# Substitutions in a minibinder against L,D-transpeptidase 3

The target is the catalytic domain of probable L,D-transpeptidase 3 from Mycobacterium tuberculosis.

Target sequence: VVGVASISQHTFTVSIDGVEEGPPPPLPAPHHRVHFGEDGVMPASMGRPEYPTPVGSYTVLSKERSVIMDSSSVGIPVDDPDGYRLSVDYAVRITSRGLYVHSAPWALPALGLENVSHGCISLSREDAEWYYNAVDIGDPVIVQ

Starting binder, 64 residues: QPPRFSPEMLAEARAEYRRLRAAGVPTRSSEANEALARIALKHGRRRIDESFLNALWRELEANP

Modelled complex:
């Protein structure tokens, strides 16, 4: 299972054995954009310009149904204006320092439109759950 | 400097915080984050990220 994050297009695209596969295209809903209707193409939000998601090739290191994301792990105190500590669901780790593909329901208005995270790849809950259940440790994740 | 949280939004968020606690929903959990994010969007917040939610949680925990 190969995941490809497009920073410029705000998508996460999944293919299985060279075929783009994924949940059914999003139905019209307040949090989905009409121009994302293809299988395997998920609206996503990556890191904002101040905290860009690093371009590169990664592999899935671990899968956690729920994980606490804590900004101190990347050198930002939790009480800093840019600090954070909160649980996220359906977390797929791609770096040892704590970069994840995960469910981010707070980011729904930005998915497919803009990059607003602190570096993680944010998906809707439904898309994150699908990817979490489809992916195995060692599968490629490409950020471009 | 404008306040980070409008009084109206904070009042609704505090009521939701109390409701979540009474229902046994853990603070800072994904379900709780979604509930607070929904309130912030309702009150005109254009963008919500991890640090906004963290600051809101810190405020609610300090003044339940």
């Amino acid at each position: 299972v190969v995941g490809v994050a497009s920073i410029s297009q705000h998508t996460f695209t999944v293919s299985i054995d060279g075929v783009e596969e994924g949940p059914p295209p999003p139905l019209p809903a307040p949090h989905h954009r009409v121009h994302f209707g293809e299988d395997g193409v998920m609206p996503a939000s990556m890191g904002r310009p101040e905290y860009p998601t690093p371009v590169g090739s990664y592999t899935v290191l671990s899968k956690e149904r729920s994980v606490i994301m804590d900004s101190s792990s990347v050198g930002i105190p939790v009480d800093d204006p840019d600090g954070y500590r909160l649980s996220v669901d359906y977390a797929v780790r791609i770096t040892s320092r704590g970069l994840y593909v995960h469910s981010a329901p707070w980011a729904l208005p930005a998915l497919g439109l803009e990059n607003v995270s602190h570096g993680c790849i944010s998906l809707s809950r439904e898309d994150a759950e699908w990817y979490y259940n489809a992916v195995d440790i060692g599968d490629p994740v490409i950020v471009q | 400097q404008p306040p980070r949280f409008s009084p109206e939004m904070l009042a609704e968020a505090r009521a939701e915080y109390r409701r979540l606690r009474a229902a046994g929903v853990p603070t800072r959990s994904s379900e709780a984050n979604e509930a607070l994010a929904r309130i912030a969007l309702k009150h005109g917040r254009r963008r919500i990220d991890e640090s906004f939610l963290n600051a809101l949680w810190r405020e609610l925990e300090a003044n339940p």

The site consists largely of target loops beside a strand spanning R85 to D89. Target Y84, L86 and W106 offer nonpolar surface, while R48, D82, E114 and H118 offer charged or polar groups. The binder meets them with helices 2 and 3 and the loops preceding each.

All structures and binding outcomes here are computed predictions, not experimental measurements. Each step modifies the reference, the best design so far, and is compared with it.

## Step 1: P3Y/R47N

Both positions lie in binder loops. P3 has no lasting target contact, while R47 forms a salt bridge with target E114 and rests against V116.

The pair ranks better and becomes the reference. N47 hydrogen-bonds to target E114 and still meets V116, and Y3 grazes target P81. Binder S51 also gains hydrogen bonds. This step alone cannot separate the two substitutions.

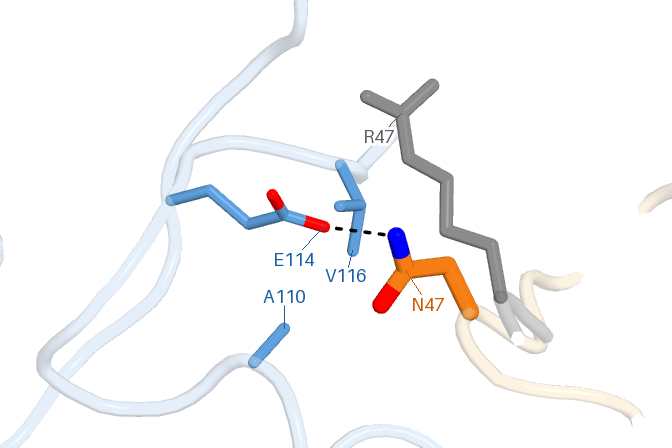
R47N beside target A110, E114 and V116, with the old side chain gray, the new one orange and target residues blue. Each close-up shows one of several predicted models, with close polar atoms joined by dashes; the text goes by what most predictions agree on, which may be fewer bonds.

## Step 2: R28V/D49F

In the binder's loops, R28 hydrogen-bonds to the target backbone at R85 and S87, and D49 pairs with target R48.

The modelled interaction gets weaker. V28 touches target I68, and F49 lies against target R48 and V116. These nonpolar contacts probably fail to repay the lost hydrogen bonds and salt bridge.

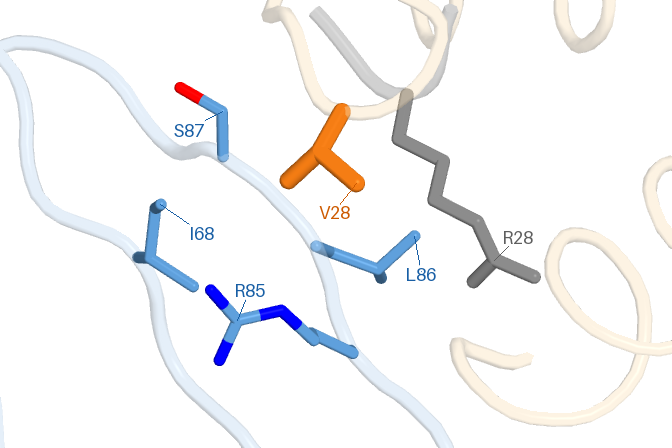
R28V with target I68, R85, L86 and S87.

## Step 3: L41R/I48P

Binder L41, in helix 2, contacts target P109, and I48, in the following loop, contacts target W106.

This design is far superior by the score, and both substitutions are carried forward. R41 retains the contact with target P109 and adds a hydrogen bond to the W106 backbone, while binder P48 only brushes that tryptophan. The new bond may anchor the helix, and proline may stiffen the loop.

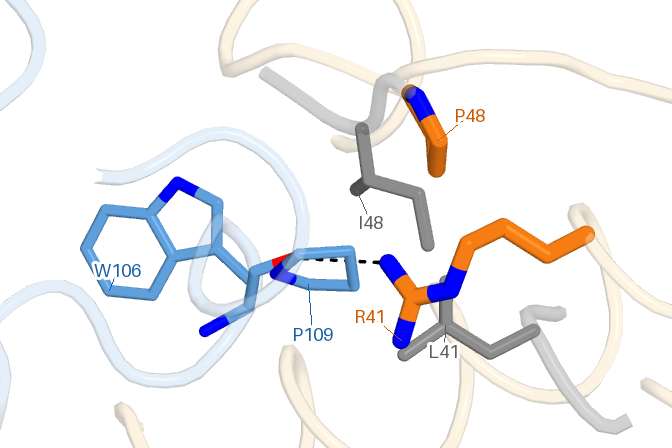
L41R/I48P with target W106 and P109.

## Step 4: S51H/R58T

In binder helix 3, S51 hydrogen-bonds to target H118 and the backbone of D82 and G83. Binder R58 leans on target D79.

The pair ranks far worse. H51 keeps those bonds and adds packing against target Y84 and H118, but T58 loses contact, and binder E50 loses its bond to target H118. Crowding at 51, lost reach at 58, or both could be responsible.

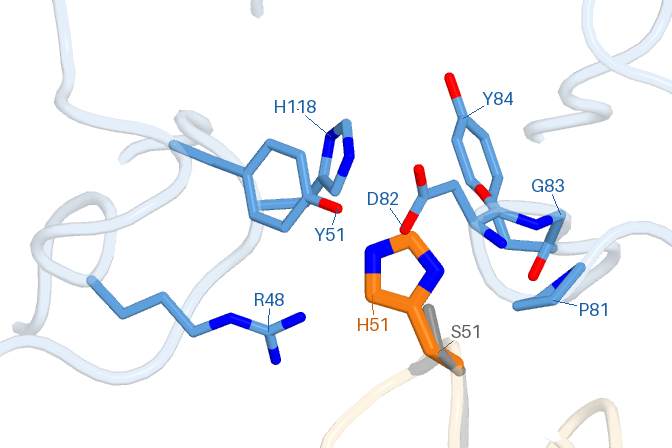
S51H with target residues including D82, G83, Y84 and H118.

## Step 5: N47R

Binder N47, which hydrogen-bonds to target E114 and touches V116, reverts to arginine.

The substitution is predicted to weaken binding. R47 forms a salt bridge with target E114 but leaves V116, and binder R46 loses its own bridge to that glutamate. The adjacent arginines may compete for one partner.

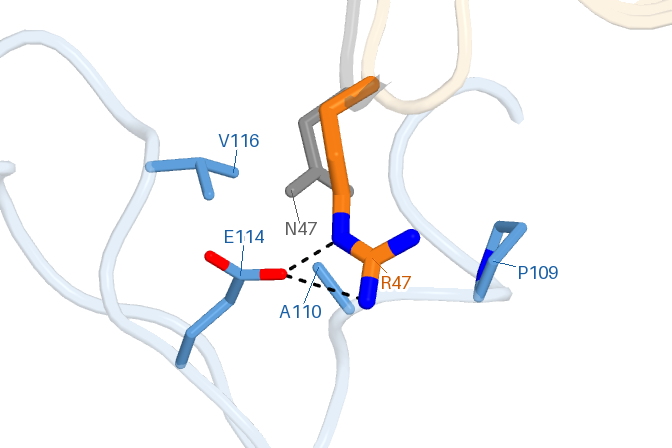
N47R with target P109, A110, E114 and V116.

## Step 6: Q1F/N33V

The binder's terminal Q1 grazes target P81, and N33 in helix 2 sits against target W106.

The result is inferior by the score. F1 finds no steady partner, while V33 contacts target L86 and W106. Binder S30 and R41 lose hydrogen bonds to the target backbone, suggesting that the added packing comes with a shifted helix.

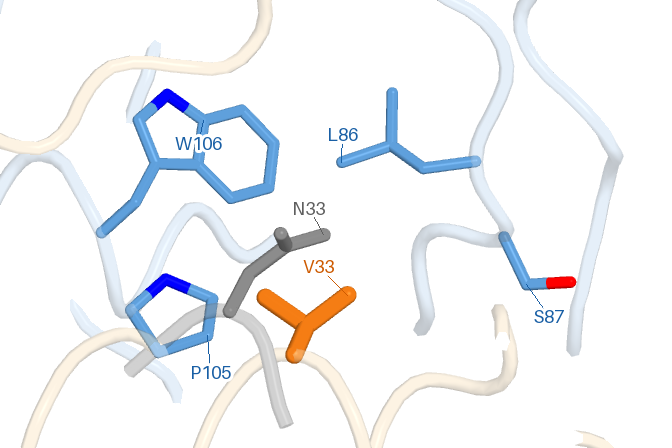
N33V with target L86, S87, P105 and W106.

## Step 7: Y3W/N54H

Both binder residues hydrogen-bond to target backbone: Y3 at P81, and N54, from helix 3, at V78 and G83.

The combination is predicted to be deleterious. W3 only skims target P81, and H54 bonds to the backbone of target R85 instead. Binder S51 also loses its hydrogen bonds, so the larger rings may disturb the fit along this target loop.

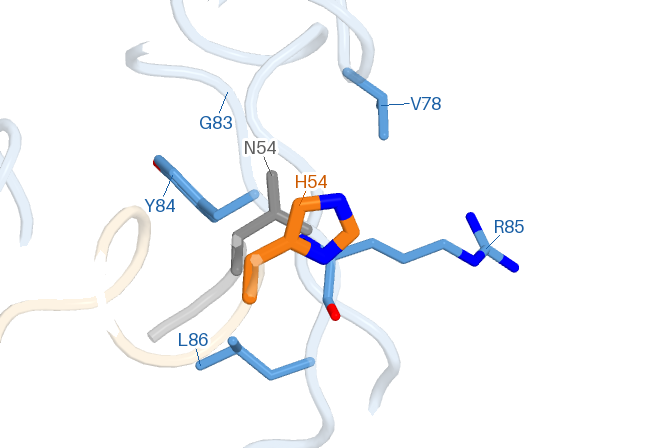
N54H with target V78, G83, Y84, R85 and L86.

## Step 8: E50V

Binder E50, in helix 3, lies against target Y84, L86 and W106 and hydrogen-bonds to H118.

The change is predicted to be roughly neutral, and the reference keeps E50. Valine touches the same residues without the bond. Its suitability for nonpolar surroundings may offset that loss.

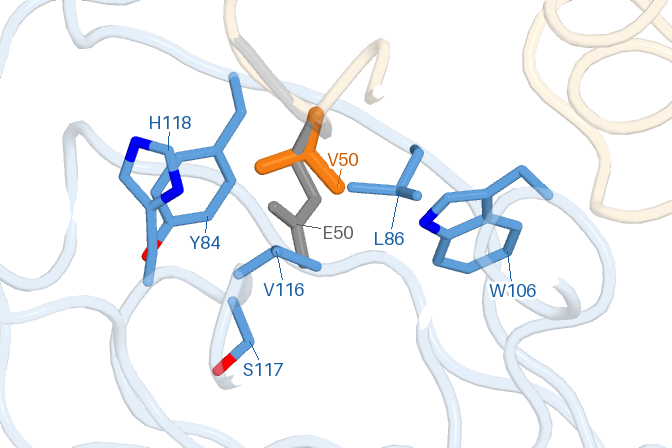
E50V with target residues including Y84, L86, W106 and H118.

## Step 9: A13I

Binder A13 sits in helix 1 and makes no persistent target contact.

The substitution is predicted to be beneficial and joins the reference. I13 also stays off the target, although binder S30 gains a backbone-to-backbone hydrogen bond with target S87. Direct contacts do not explain the gain; isoleucine might steady the binder's fold.

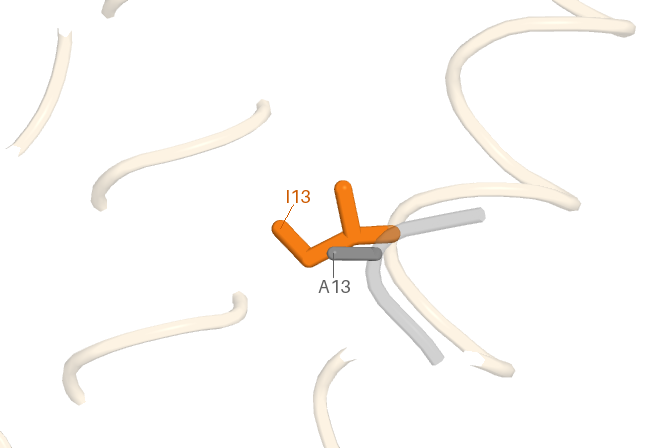
A13I, with no target residue near enough to draw.

## Step 10: R41H

Binder R41 hydrogen-bonds to the backbone of target W106 and rests on P109.

Histidine ranks worse. It preserves the proline contact but not the bond, probably because it lacks arginine's reach.

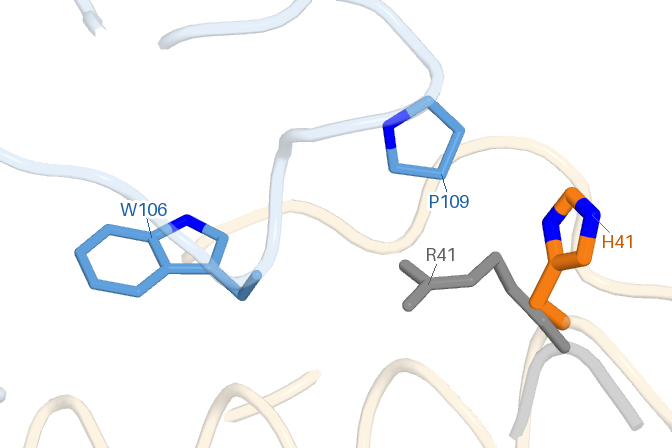
R41H with target W106 and P109.

## Step 11: R28T/S30Y

Binder R28 bonds to the target strand at R85 and S87. Nearby in helix 2, S30 also bonds to target S87 and touches P105.

The modelled interaction gets much weaker. T28 scarcely reaches target S87, and Y30 lies against target P105 and R125. Neither position now hydrogen-bonds to the strand, a likely cause of the decline.

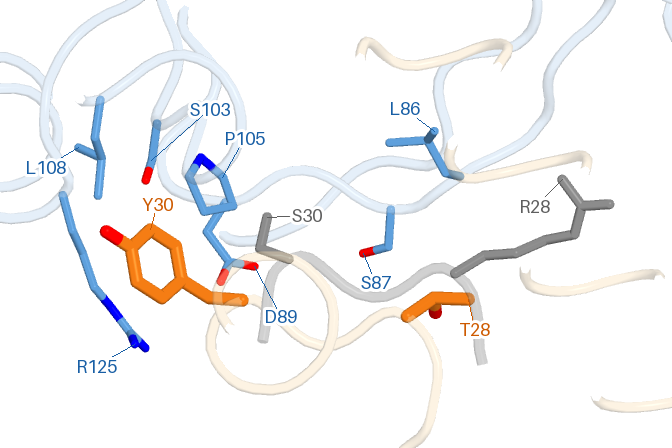
R28T/S30Y with target residues including S87, D89, P105 and R125.

## Step 12: R41D

Aspartate replaces binder R41, reversing the charge beside target W106 and P109.

The design is far inferior by the score. D41 makes only marginal contact with target P109, and binder Y3 and S30 lose hydrogen bonds. A short carboxylate cannot donate a bond to a backbone carbonyl and may be repelled by it.

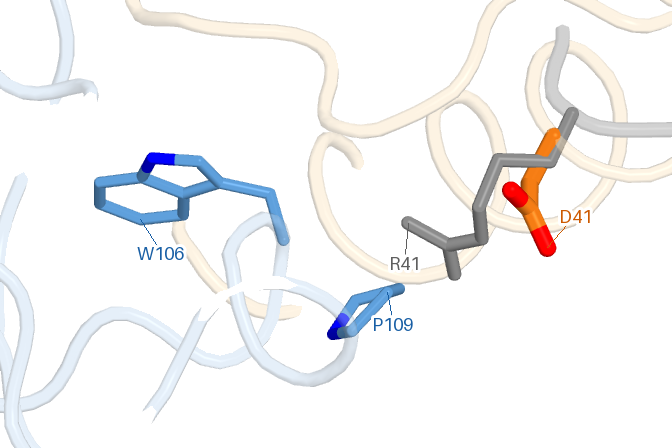
R41D with target W106 and P109.

## Step 13: L53M

Binder L53, in helix 3, presses against target W106.

Methionine is predicted to weaken binding greatly. It contacts both target L86 and W106, but binder S30 trades its bonds to target S87 for one to D89, and binder Y3 loses its bond. The longer side chain may alter how the whole binder sits.

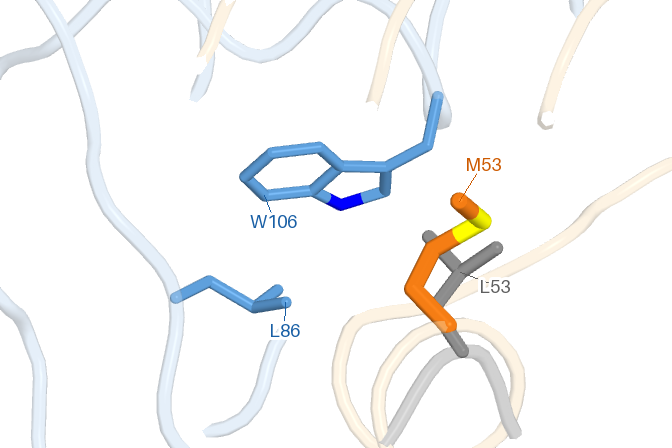
L53M with target L86 and W106.

## Step 14: T27N/R41L

Binder loop residue T27 has no regular target partner. Binder R41, which engages target W106 and P109, returns to leucine.

The pair ranks far worse. N27 remains uninvolved, and L41 touches target P109 without bonding to W106. That missing bond fits the other results at 41, though an effect of T27N cannot be excluded.

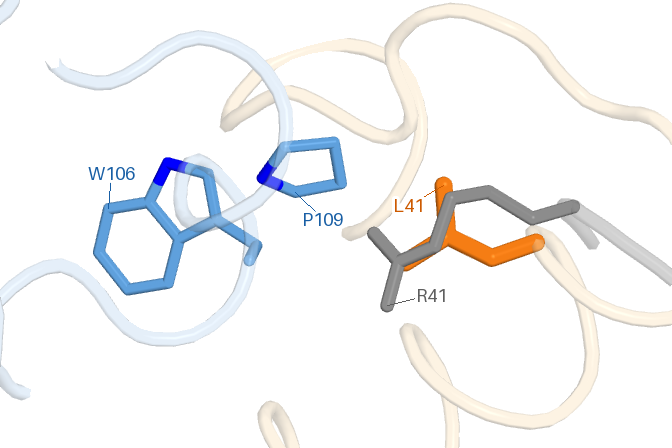
R41L with target W106 and P109.

## Step 15: N47R

Arginine again replaces binder N47, the partner of target E114 and V116, now with I13 in the binder.

The design is slightly inferior by the score. R47 pairs with target E114 and reaches P109 and A110, but leaves V116. Binder R46 again loses its salt bridge, consistent with competition.

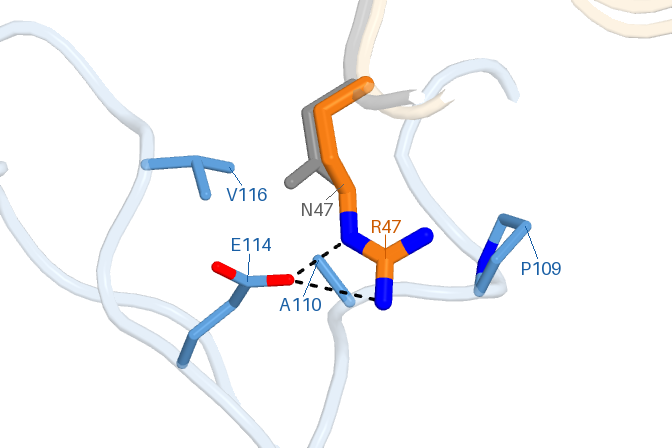
N47R with target P109, A110, E114 and V116.

## Step 16: Q1V

Binder Q1 makes glancing contact with target P81.

Valine ranks slightly worse. Its contact is equally faint, so position 1 offers no direct explanation, although binder Y3 loses its hydrogen bond and binder E34 its salt bridge to target R125.

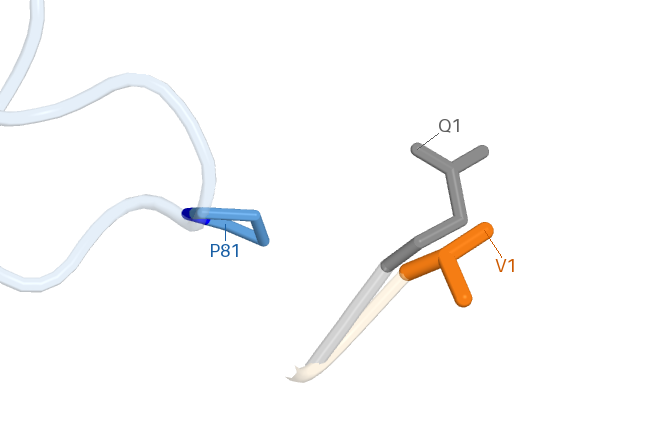
Q1V with target P81.

## The resulting design: P3Y/A13I/L41R/R47N/I48P

The reference from step 9 is the best overall. It ranks far better than the start, and its interface is predicted with confidence.

Final sequence: QPYRFSPEMLAEIRAEYRRLRAAGVPTRSSEANEALARIARKHGRRNPDESFLNALWRELEANP

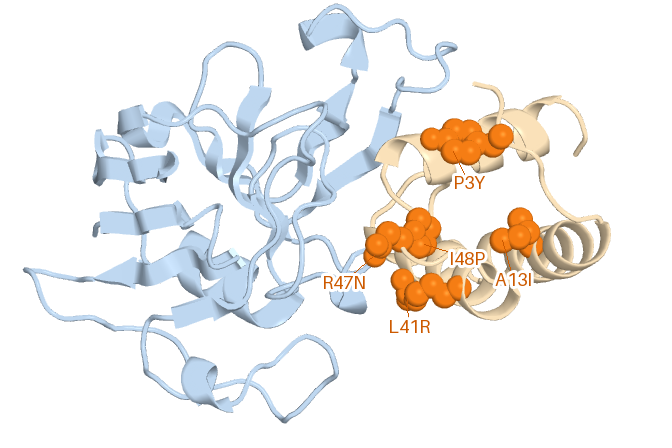
The final complex, with the target pale blue, the binder pale orange and side chains that differ from the start as orange spheres.

## What this target wants from a binder

The predictions favor hydrogen bonds to exposed target backbone, arranged around packing on target Y84, L86 and W106. The clearest case is binder position 41, where arginine reaches the backbone of target W106 and histidine, aspartate and leucine do not. Binder R28 and a small S30 hold the target strand, while binder Y3, S51 and N54 hold the target loop from V78 to G83, though the evidence for these comes from paired substitutions.

Within the binder, the predictions also prefer neutral asparagine at 47, leaving R46 to pair with target E114, leucine over methionine at 53, and isoleucine over alanine at 13, away from the interface. Position 50 accepts glutamate or valine, and the separate value of P48 is untested.

They disfavor an acid at 41, a second arginine beside binder R46, and designs that replace polar contacts with bulky or nonpolar side chains at the cost of backbone hydrogen bonds.